# Side-chain swaps in a nanobody against DNA polymerase IV

An isoleucine projects from a helix of Methanosarcina DNA polymerase IV, the target, and the starting nanobody surrounds it with CDR1, CDR3 and framework side chains. Structures and outcomes alike are computed, with nothing measured in a laboratory.

Target sequence: MKISGSLDILVESVHGSLLKHHFLFKTVTLIVRFEDFSTYTRSRTLPIWTSDLFVIKRTAIQLLSEFMGRRKFRFVGVGVTKFRERDERQTLITDFP

Starting nanobody: QVQLVETGGGLVQPGGSLRLSCAASGFTFNRIMDGWARQVPGKGLEWVSYIADGRPYPYQDSVKGRFTISRDNAKSTVYLQMNSLKPEDTAVYYCATLTQLEDTLWYIMSWGQGTQVTVSS

Here is the predicted structure of the unmutated complex.
């Protein structure tokens, strides 16, 4: 699919926000809206807390896959939910008891 | 919701120029990136050029030096100046914008309806 560049930009933007705020996430959510205004939301909750870019990207691709081959998208949105502050900040700074 | 309207397409001879405009309206805060994509006949949608504050994304190689993107923030309008047009530039051109929902970790890419550009001798 040629729209994969848009998905990369979305995923990289989410990842950049996670890194900036030192957040981990557990759930990726995708929203799509087609030119006929039909709108669909899909989510996947992961078994681990993470901030990994590849995990976001793979999950978003999997969620998007059921909508491939449809009419043109009006918009596509990607976000994360169930996020918390990274425990690794403590590990990097104060990890020694 | 963001609404995008493209104008400025049309028929032009090889070597000619066109200026595309994309007017944005509706809910437009937190615009991160504005850009242009095109649908070339027989191919998928491909990025052409975009403006992203703090994130330089390259022009597509085939348009470098010929196309220039710009933005007028006061009018919420982004432009694509297309010079030295070639038949392979024939496509439907779509304006696109990336927005972040206020104070969230959600990002949305939105597209307009497109404007046809035809380069033919």
């Amino acid at each position: 699919m040629k729209i994969s560049g848009s998905l990369d930009i979305l995923v990289e933007s989410v990842h950049g926000s996670l890194l900036k705020h030192h957040f981990l996430f557990k759930t990726v959510t995708l929203i799509v809206r087609f030119e006929d205004f039909s709108t669909y939301t899909r989510s996947r909750t992961l078994p681990i807390w993470t901030s990994d870019l590849f995990v976001i990207k793979r999950t978003a691709i999997q969620l998007l896959s059921e909508f491939m081959g449809r009419r043109k998208f009006r918009f596509v949105g990607v976000g994360v939910t169930k996020f918390r502050e990274r425990d690794e900040r403590q590990t990097l700074i104060t990890d020694f008891p | 919701q963001v609404q995008l309207v493209e104008t400025g397409g049309g028929l032009v001879q090889p070597g000619g120029s066109l200026r595309l405009s994309c007017a944005a309206s509706g809910f437009t805060f937190n615009r991160i990136m504005d850009g242009w994509a095109r649908q070339v006949p027989g191919k998928g949608l491909e990025w052409v050029s975009y403006i992203a504050d703090g994130r330089p994304y390259p022009y597509q190689d085939s348009v470098k030096g010929r196309f220039t993107i710009s933005r007028d923030n006061a009018k919420s309008t982004v432009y694509l100046q297309m010079n030295s047009l070639k038949p392979e530039d024939t496509a439907v051109y779509y304006c696109a914008t990336l927005t972040q929902l206020e104070d969230t970790l959600w990002y949305i890419m939105s597209w307009g309806q497109g404007t046809q550009v035809t380069v033919s001798s």

Numbering is sequential along each chain, and all swaps are in the binder. The isoleucine, target I9, meets binder M33, W47 and M109. CDR3 runs along a neighbouring strand, where binder L105, Y107, M109 and framework W111 form backbone hydrogen bonds with target V80, V78, V76 and R74, respectively. This design is the initial running best.

## 1. L105F and M109L

When L105F and M109L are introduced, the predicted complex is about as tight as before. F105 adds target S17, H21 and F23 to the leucine's contacts but loses the backbone bond to target V80, while L109 gives up target I9. Gains and losses may cancel, and neither swap is kept.

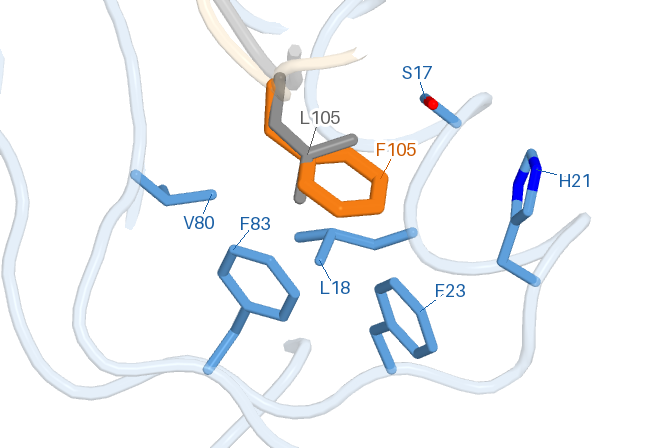
L105F beside target S17, L18, H21, F23, V80 and F83, with the old side chain gray, the new one orange and target residues blue. These views use one predicted model apiece and draw its polar contacts as dashes; only those that persist from model to model count as bonds in the text.

## 2. R55Q and Y57K

When R55Q and Y57K are applied, binding should persist essentially unchanged. These CDR2 positions make no stable contact with the target before or after, which probably explains why moving a positive charge between them matters little. The running best stands.

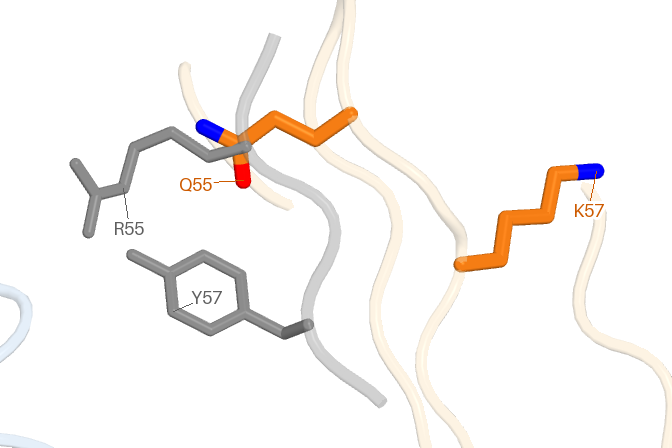
Y57K and R55Q, with the old binder laid onto the new pose and no target residue near enough to draw.

## 3. R55N, L105A and Y107S

Predicted affinity following R55N, L105A and Y107S turns out far lower, with no reliable pose. In the running best, L105 lies against target L18, V80 and F83, while Y107 covers target S13 and V14 and hydrogen-bonds to S17. Shortening both plausibly strips away much of CDR3's packing.

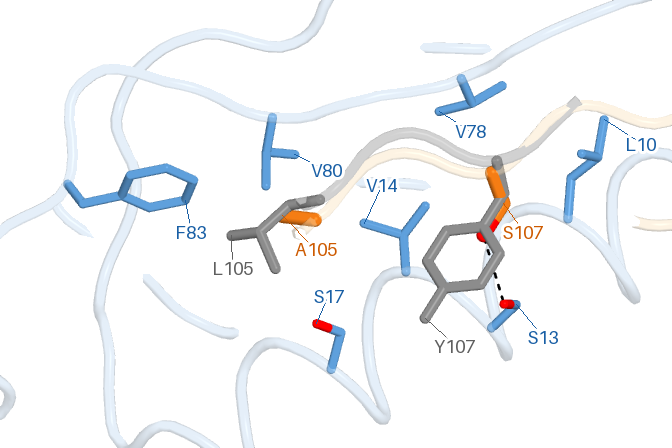
L105A and Y107S near target S13, V14, S17, V80 and F83.

## 4. L98F and Y107V

With L98F and Y107V, interaction is predicted to be strongly disfavoured, and the binder cannot be placed with confidence. L98 in CDR3 only grazes target I9, L10 and S13. A ring there might crowd the helix, or valine might fall short of the surface that Y107 covers.

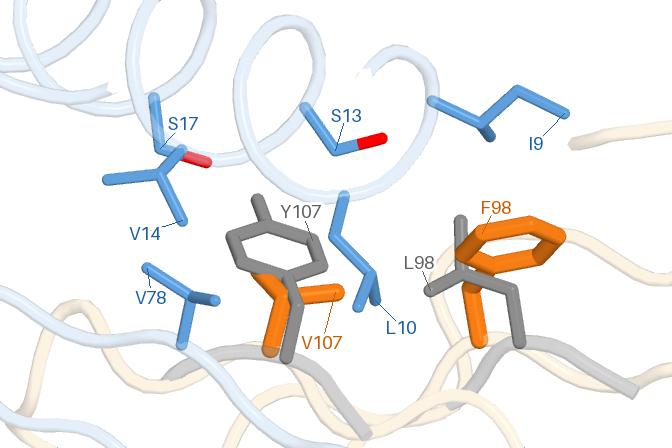
Y107V and L98F near target I9, L10, S13, V14, S17 and V78.

## 5. L98Y, L105F and Y107L

The swaps are L98Y, L105F and Y107L. Predicted affinity: much worse. No trustworthy pose is available to explain the drop. Since L105F is tolerated in design 1, suspicion falls on the added bulk at 98 or the branched leucine at 107, both facing the target helix.

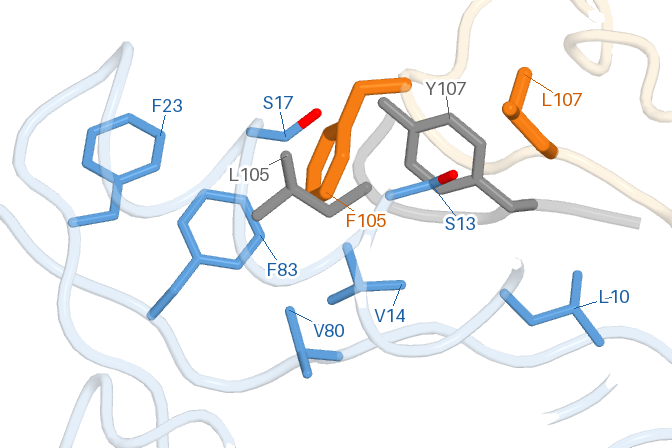
Y107L and L105F, laid onto the earlier design's pose, near target S13, V14, S17, F23, V80 and F83.

## 6. L105Q and Y107R

When L105Q and Y107R are introduced, the modelled complex is far weaker and its geometry uncertain. Glutamine would bring an amide to the hydrophobic patch of target L18, V80 and F83, and arginine a charge beside target V14. Either could be costly to bury.

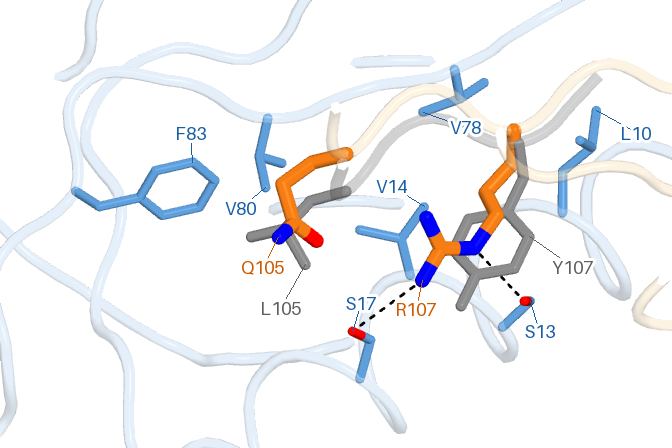
Y107R and L105Q near target S13, V14, S17, V78, V80 and F83.

## 7. R55T, Y57N and Q100E

When R55T, Y57N and Q100E are applied, binding is expected to weaken. The CDR2 positions still lack lasting contacts, and residue 100 in CDR3 skims target S17 as either amide or acid. Binder Y107 loses its hydrogen bond to that serine, but the contacts do not clearly explain the decline.

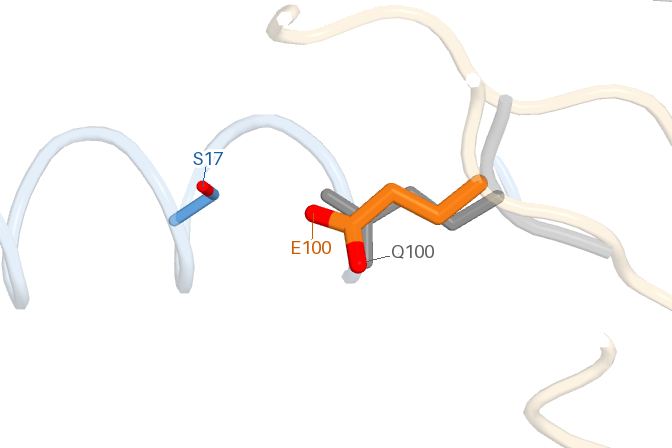
Q100E beside target S17.

## 8. N30S, L105F and Y107F

Computed affinity following N30S, L105F and Y107F turns out about the same. Position 30 in CDR1 stays off the interface, and F105 adds target S17 and F23 while losing its backbone bond. F107 still covers target S13 and V14 but cannot hydrogen-bond to S17, suggesting that the tyrosine hydroxyl is dispensable here. The start remains the running best.

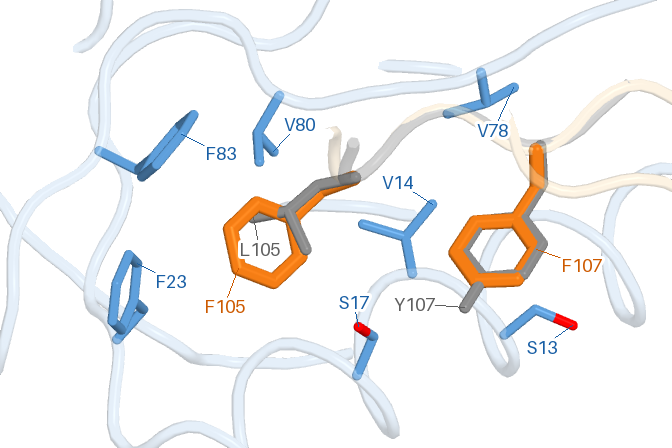
L105F and Y107F near target S13, V14, S17, F23, V80 and F83.

## 9. Q100Y and Y107V

With Q100Y and Y107V, interaction is expected to be strongly disfavoured, and no dependable pose emerges. Valine at 107 is shared with design 4, hinting that a short, branched side chain serves poorly against target S13 and V14. The larger residue at 100, near target S17, may also contribute.

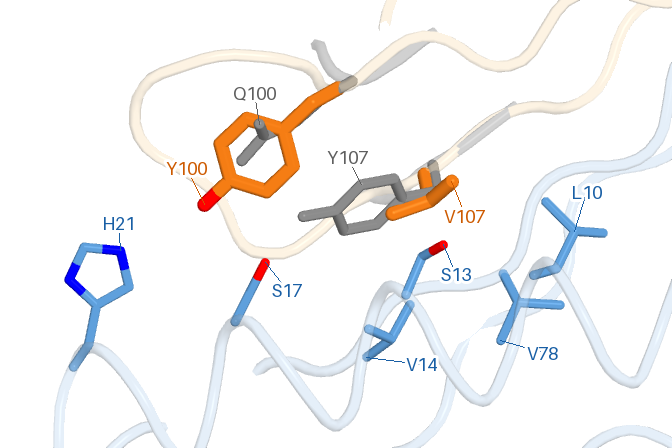
Y107V and Q100Y near target S13, V14, S17, H21 and V78.

## 10. Y57F and S110R

The swaps are Y57F and S110R. Modelled affinity: worse. F57 makes no sustained contact, while R110 rests on target F75, which the serine only brushes. The added contact brings no net benefit, perhaps because it places a positive charge near target R74.

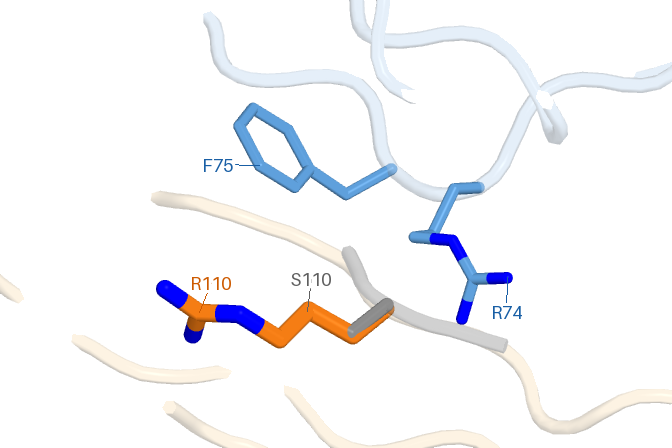
S110R beside target R74 and F75.

## 11. Y107F, I108L and M109I

When Y107F, I108L and M109I are introduced, the predicted complex is weaker. L108 retains target F75 and G77, and I109 retains target S6, I9 and L10. F107 loses the hydrogen bond to target S17, but design 8 tolerates that, so altered branching at 108 or 109 is a likelier cause.

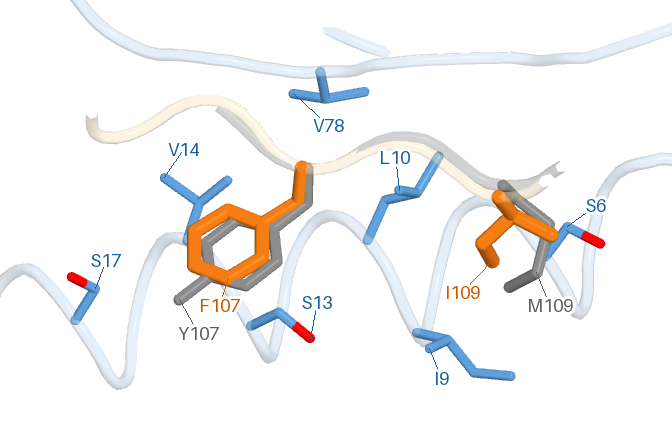
Y107F and M109I near target S6, I9, L10, S13, V14 and S17.

## 12. L105F and W106I

When L105F and W106I are applied, binding is expected to strengthen, and this design becomes the running best. F105 trades target L18 for S17, H21 and F23, joining an aromatic cluster with target F83 while preserving the backbone bond to target V80. I106 keeps target I31 and G79 but sheds the tryptophan's contacts with T29, G77 and V78.

Isoleucine favours extended strands and may let the neighbouring ring settle without breaking the backbone pairing, which F105 loses in designs 1 and 8. Neither swap is tested alone, so the gain belongs to the pair.

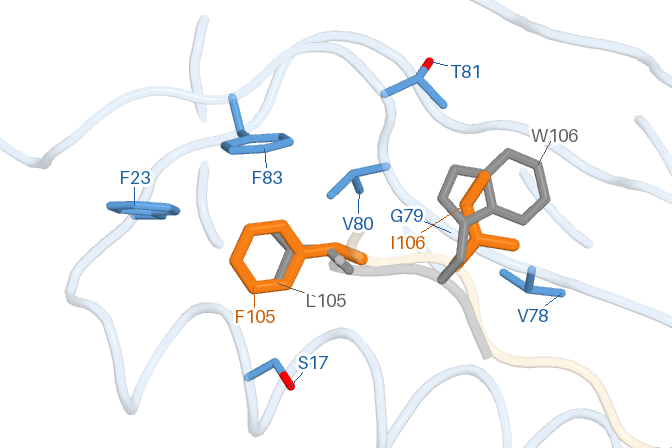
L105F and W106I near target S17, F23, G79, V80, T81 and F83.

## 13. F105Y, I106S and I108V

Predicted affinity following F105Y, I106S and I108V turns out far below that of the new running best, without a credible pose. Tyrosine adds a hydroxyl to a largely hydrophobic pocket, while serine and valine offer less surface to target I31 and F75, respectively. Any of these could be responsible.

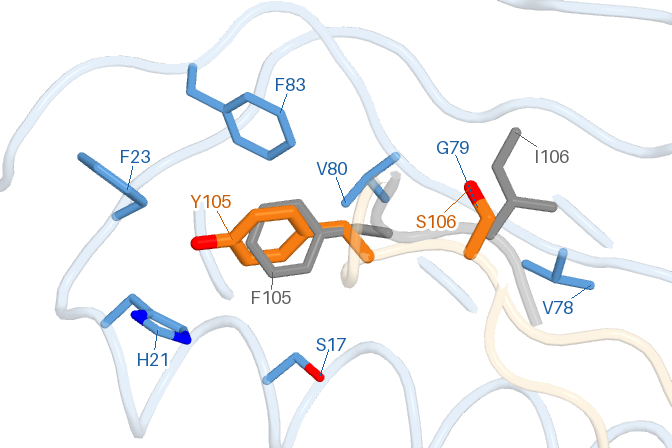
F105Y and I106S near target S17, H21, F23, G79, V80 and F83.

## 14. I32V, Y107Q and M109L

With I32V, Y107Q and M109L, interaction is predicted to be favoured, and all three join the running best. Q107 hydrogen-bonds to target S13 in place of S17, keeping the packing against S13 and V14 and the backbone bond to V78. Its methylenes and neutral amide plausibly suit this partly polar surface.

L109 shifts from target I9 and L10 to I3, and V32 in CDR1 just reaches target S13. Elsewhere, binder L98 gains target L10, while binder W111 loses its backbone bond to target R74. No single swap can be credited.

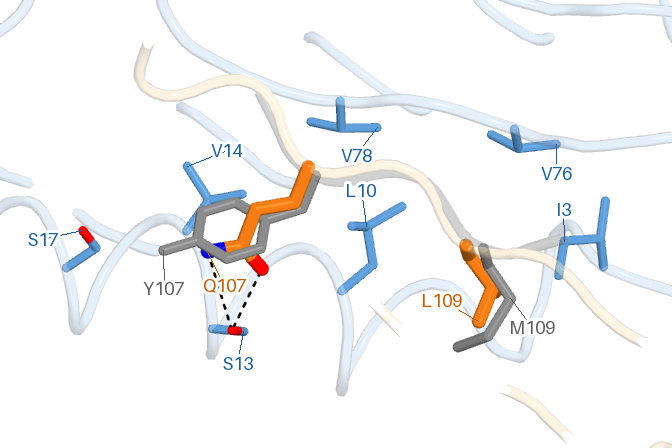
Y107Q and M109L near target I3, L10, S13, V14, S17, V76 and V78.

## 15. V32T, L98F and L109M

The swaps are V32T, L98F and L109M. Computed affinity: much worse. T32 drifts from target S13, and M109 exchanges target I3 for S6 and L10. F98 extends to target S13, while binder Q107 stops packing there and binder M33 loses target I9. The ring may displace its neighbours, consistent with designs 4 and 5, although none isolates it.

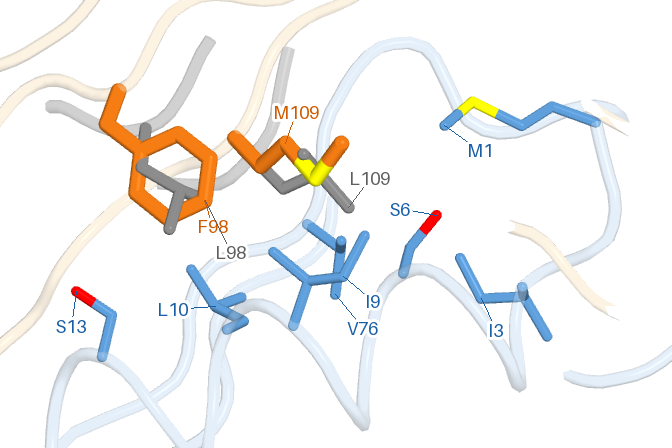
L109M and L98F near target I3, S6, I9, L10, S13 and V76.

## 16. L109N and S110T

When L109N and S110T are introduced, the modelled complex is far weaker, with no convincing placement of the binder. Asparagine resembles leucine in size but is polar, probably a poor match for target I3. Threonine adds a branch where serine lightly meets target F75, and its share is unknown.

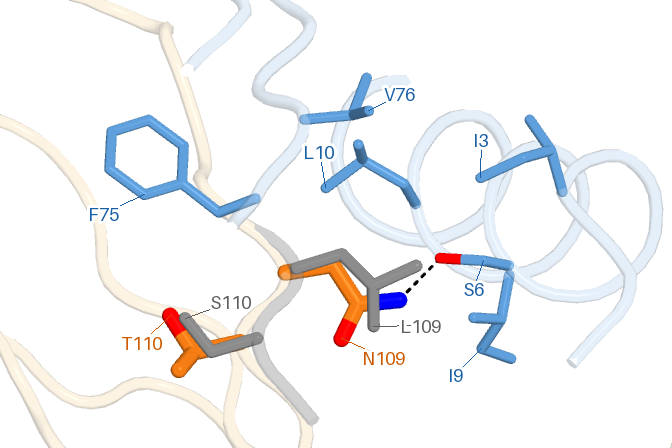
L109N and S110T near target I3, S6, I9, L10, F75 and V76.

## 17. L98I and Q107E

When L98I and Q107E are applied, binding is expected to weaken greatly, so the running best holds. I98 keeps target L10 but loses I9, and binder W111 comes away from target R74 and F75. E107 reproduces the glutamine's contacts, including the hydrogen bond to target S13. Partial burial of its charge, the lost packing or both could explain the drop.

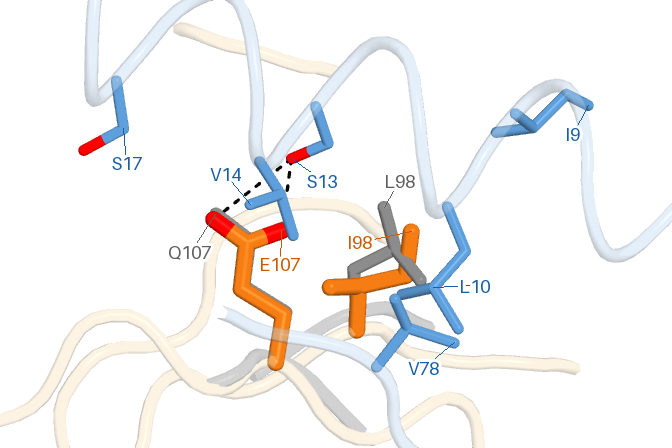
Q107E and L98I near target I9, L10, S13, V14, S17 and V78.

## The final design and the target's preferences

Design 14 is the overall best, carrying I32V, L105F, W106I, Y107Q and M109L. It is predicted to bind far better than the start, with moderate confidence in the modelled interface.

Final sequence: QVQLVETGGGLVQPGGSLRLSCAASGFTFNRVMDGWARQVPGKGLEWVSYIADGRPYPYQDSVKGRFTISRDNAKSTVYLQMNSLKPEDTAVYYCATLTQLEDTFIQILSWGQGTQVTVSS

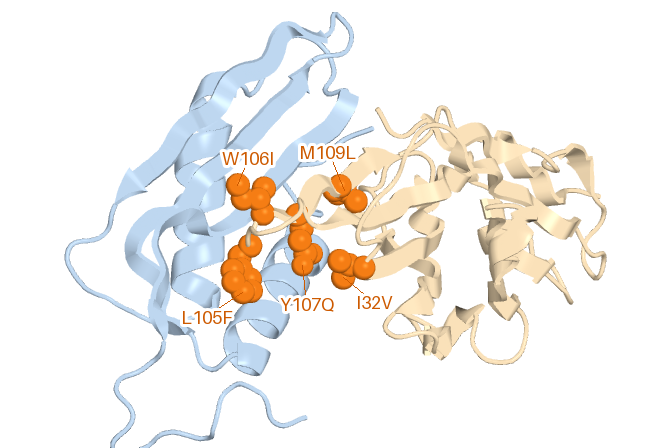
The whole final complex, with the target pale blue, the binder pale orange and side chains that differ from the start as orange spheres.

The predictions favour a CDR3 strand whose residues 105, 107 and 109 pair with the backbone of target V80, V78 and V76. The preferred combination has phenylalanine at 105 among target L18, H21, F23 and F83, isoleucine at 106 over target I31 and G79, glutamine at 107 against target S13 and V14, and leucine at 109 beside target I3. Tyrosine or phenylalanine at 107 and methionine at 109 also appear workable. Binder I108 and W111 cover target F75, while binder M33, W47, Y59 and L98 enclose target I9.

The warnings all rest on combined swaps. The predictions disfavour small or polar residues at 105, serine at 106, and short, branched aliphatic or charged residues at 107. They also argue against aromatic bulk at 98, asparagine at 109 and arginine at 110.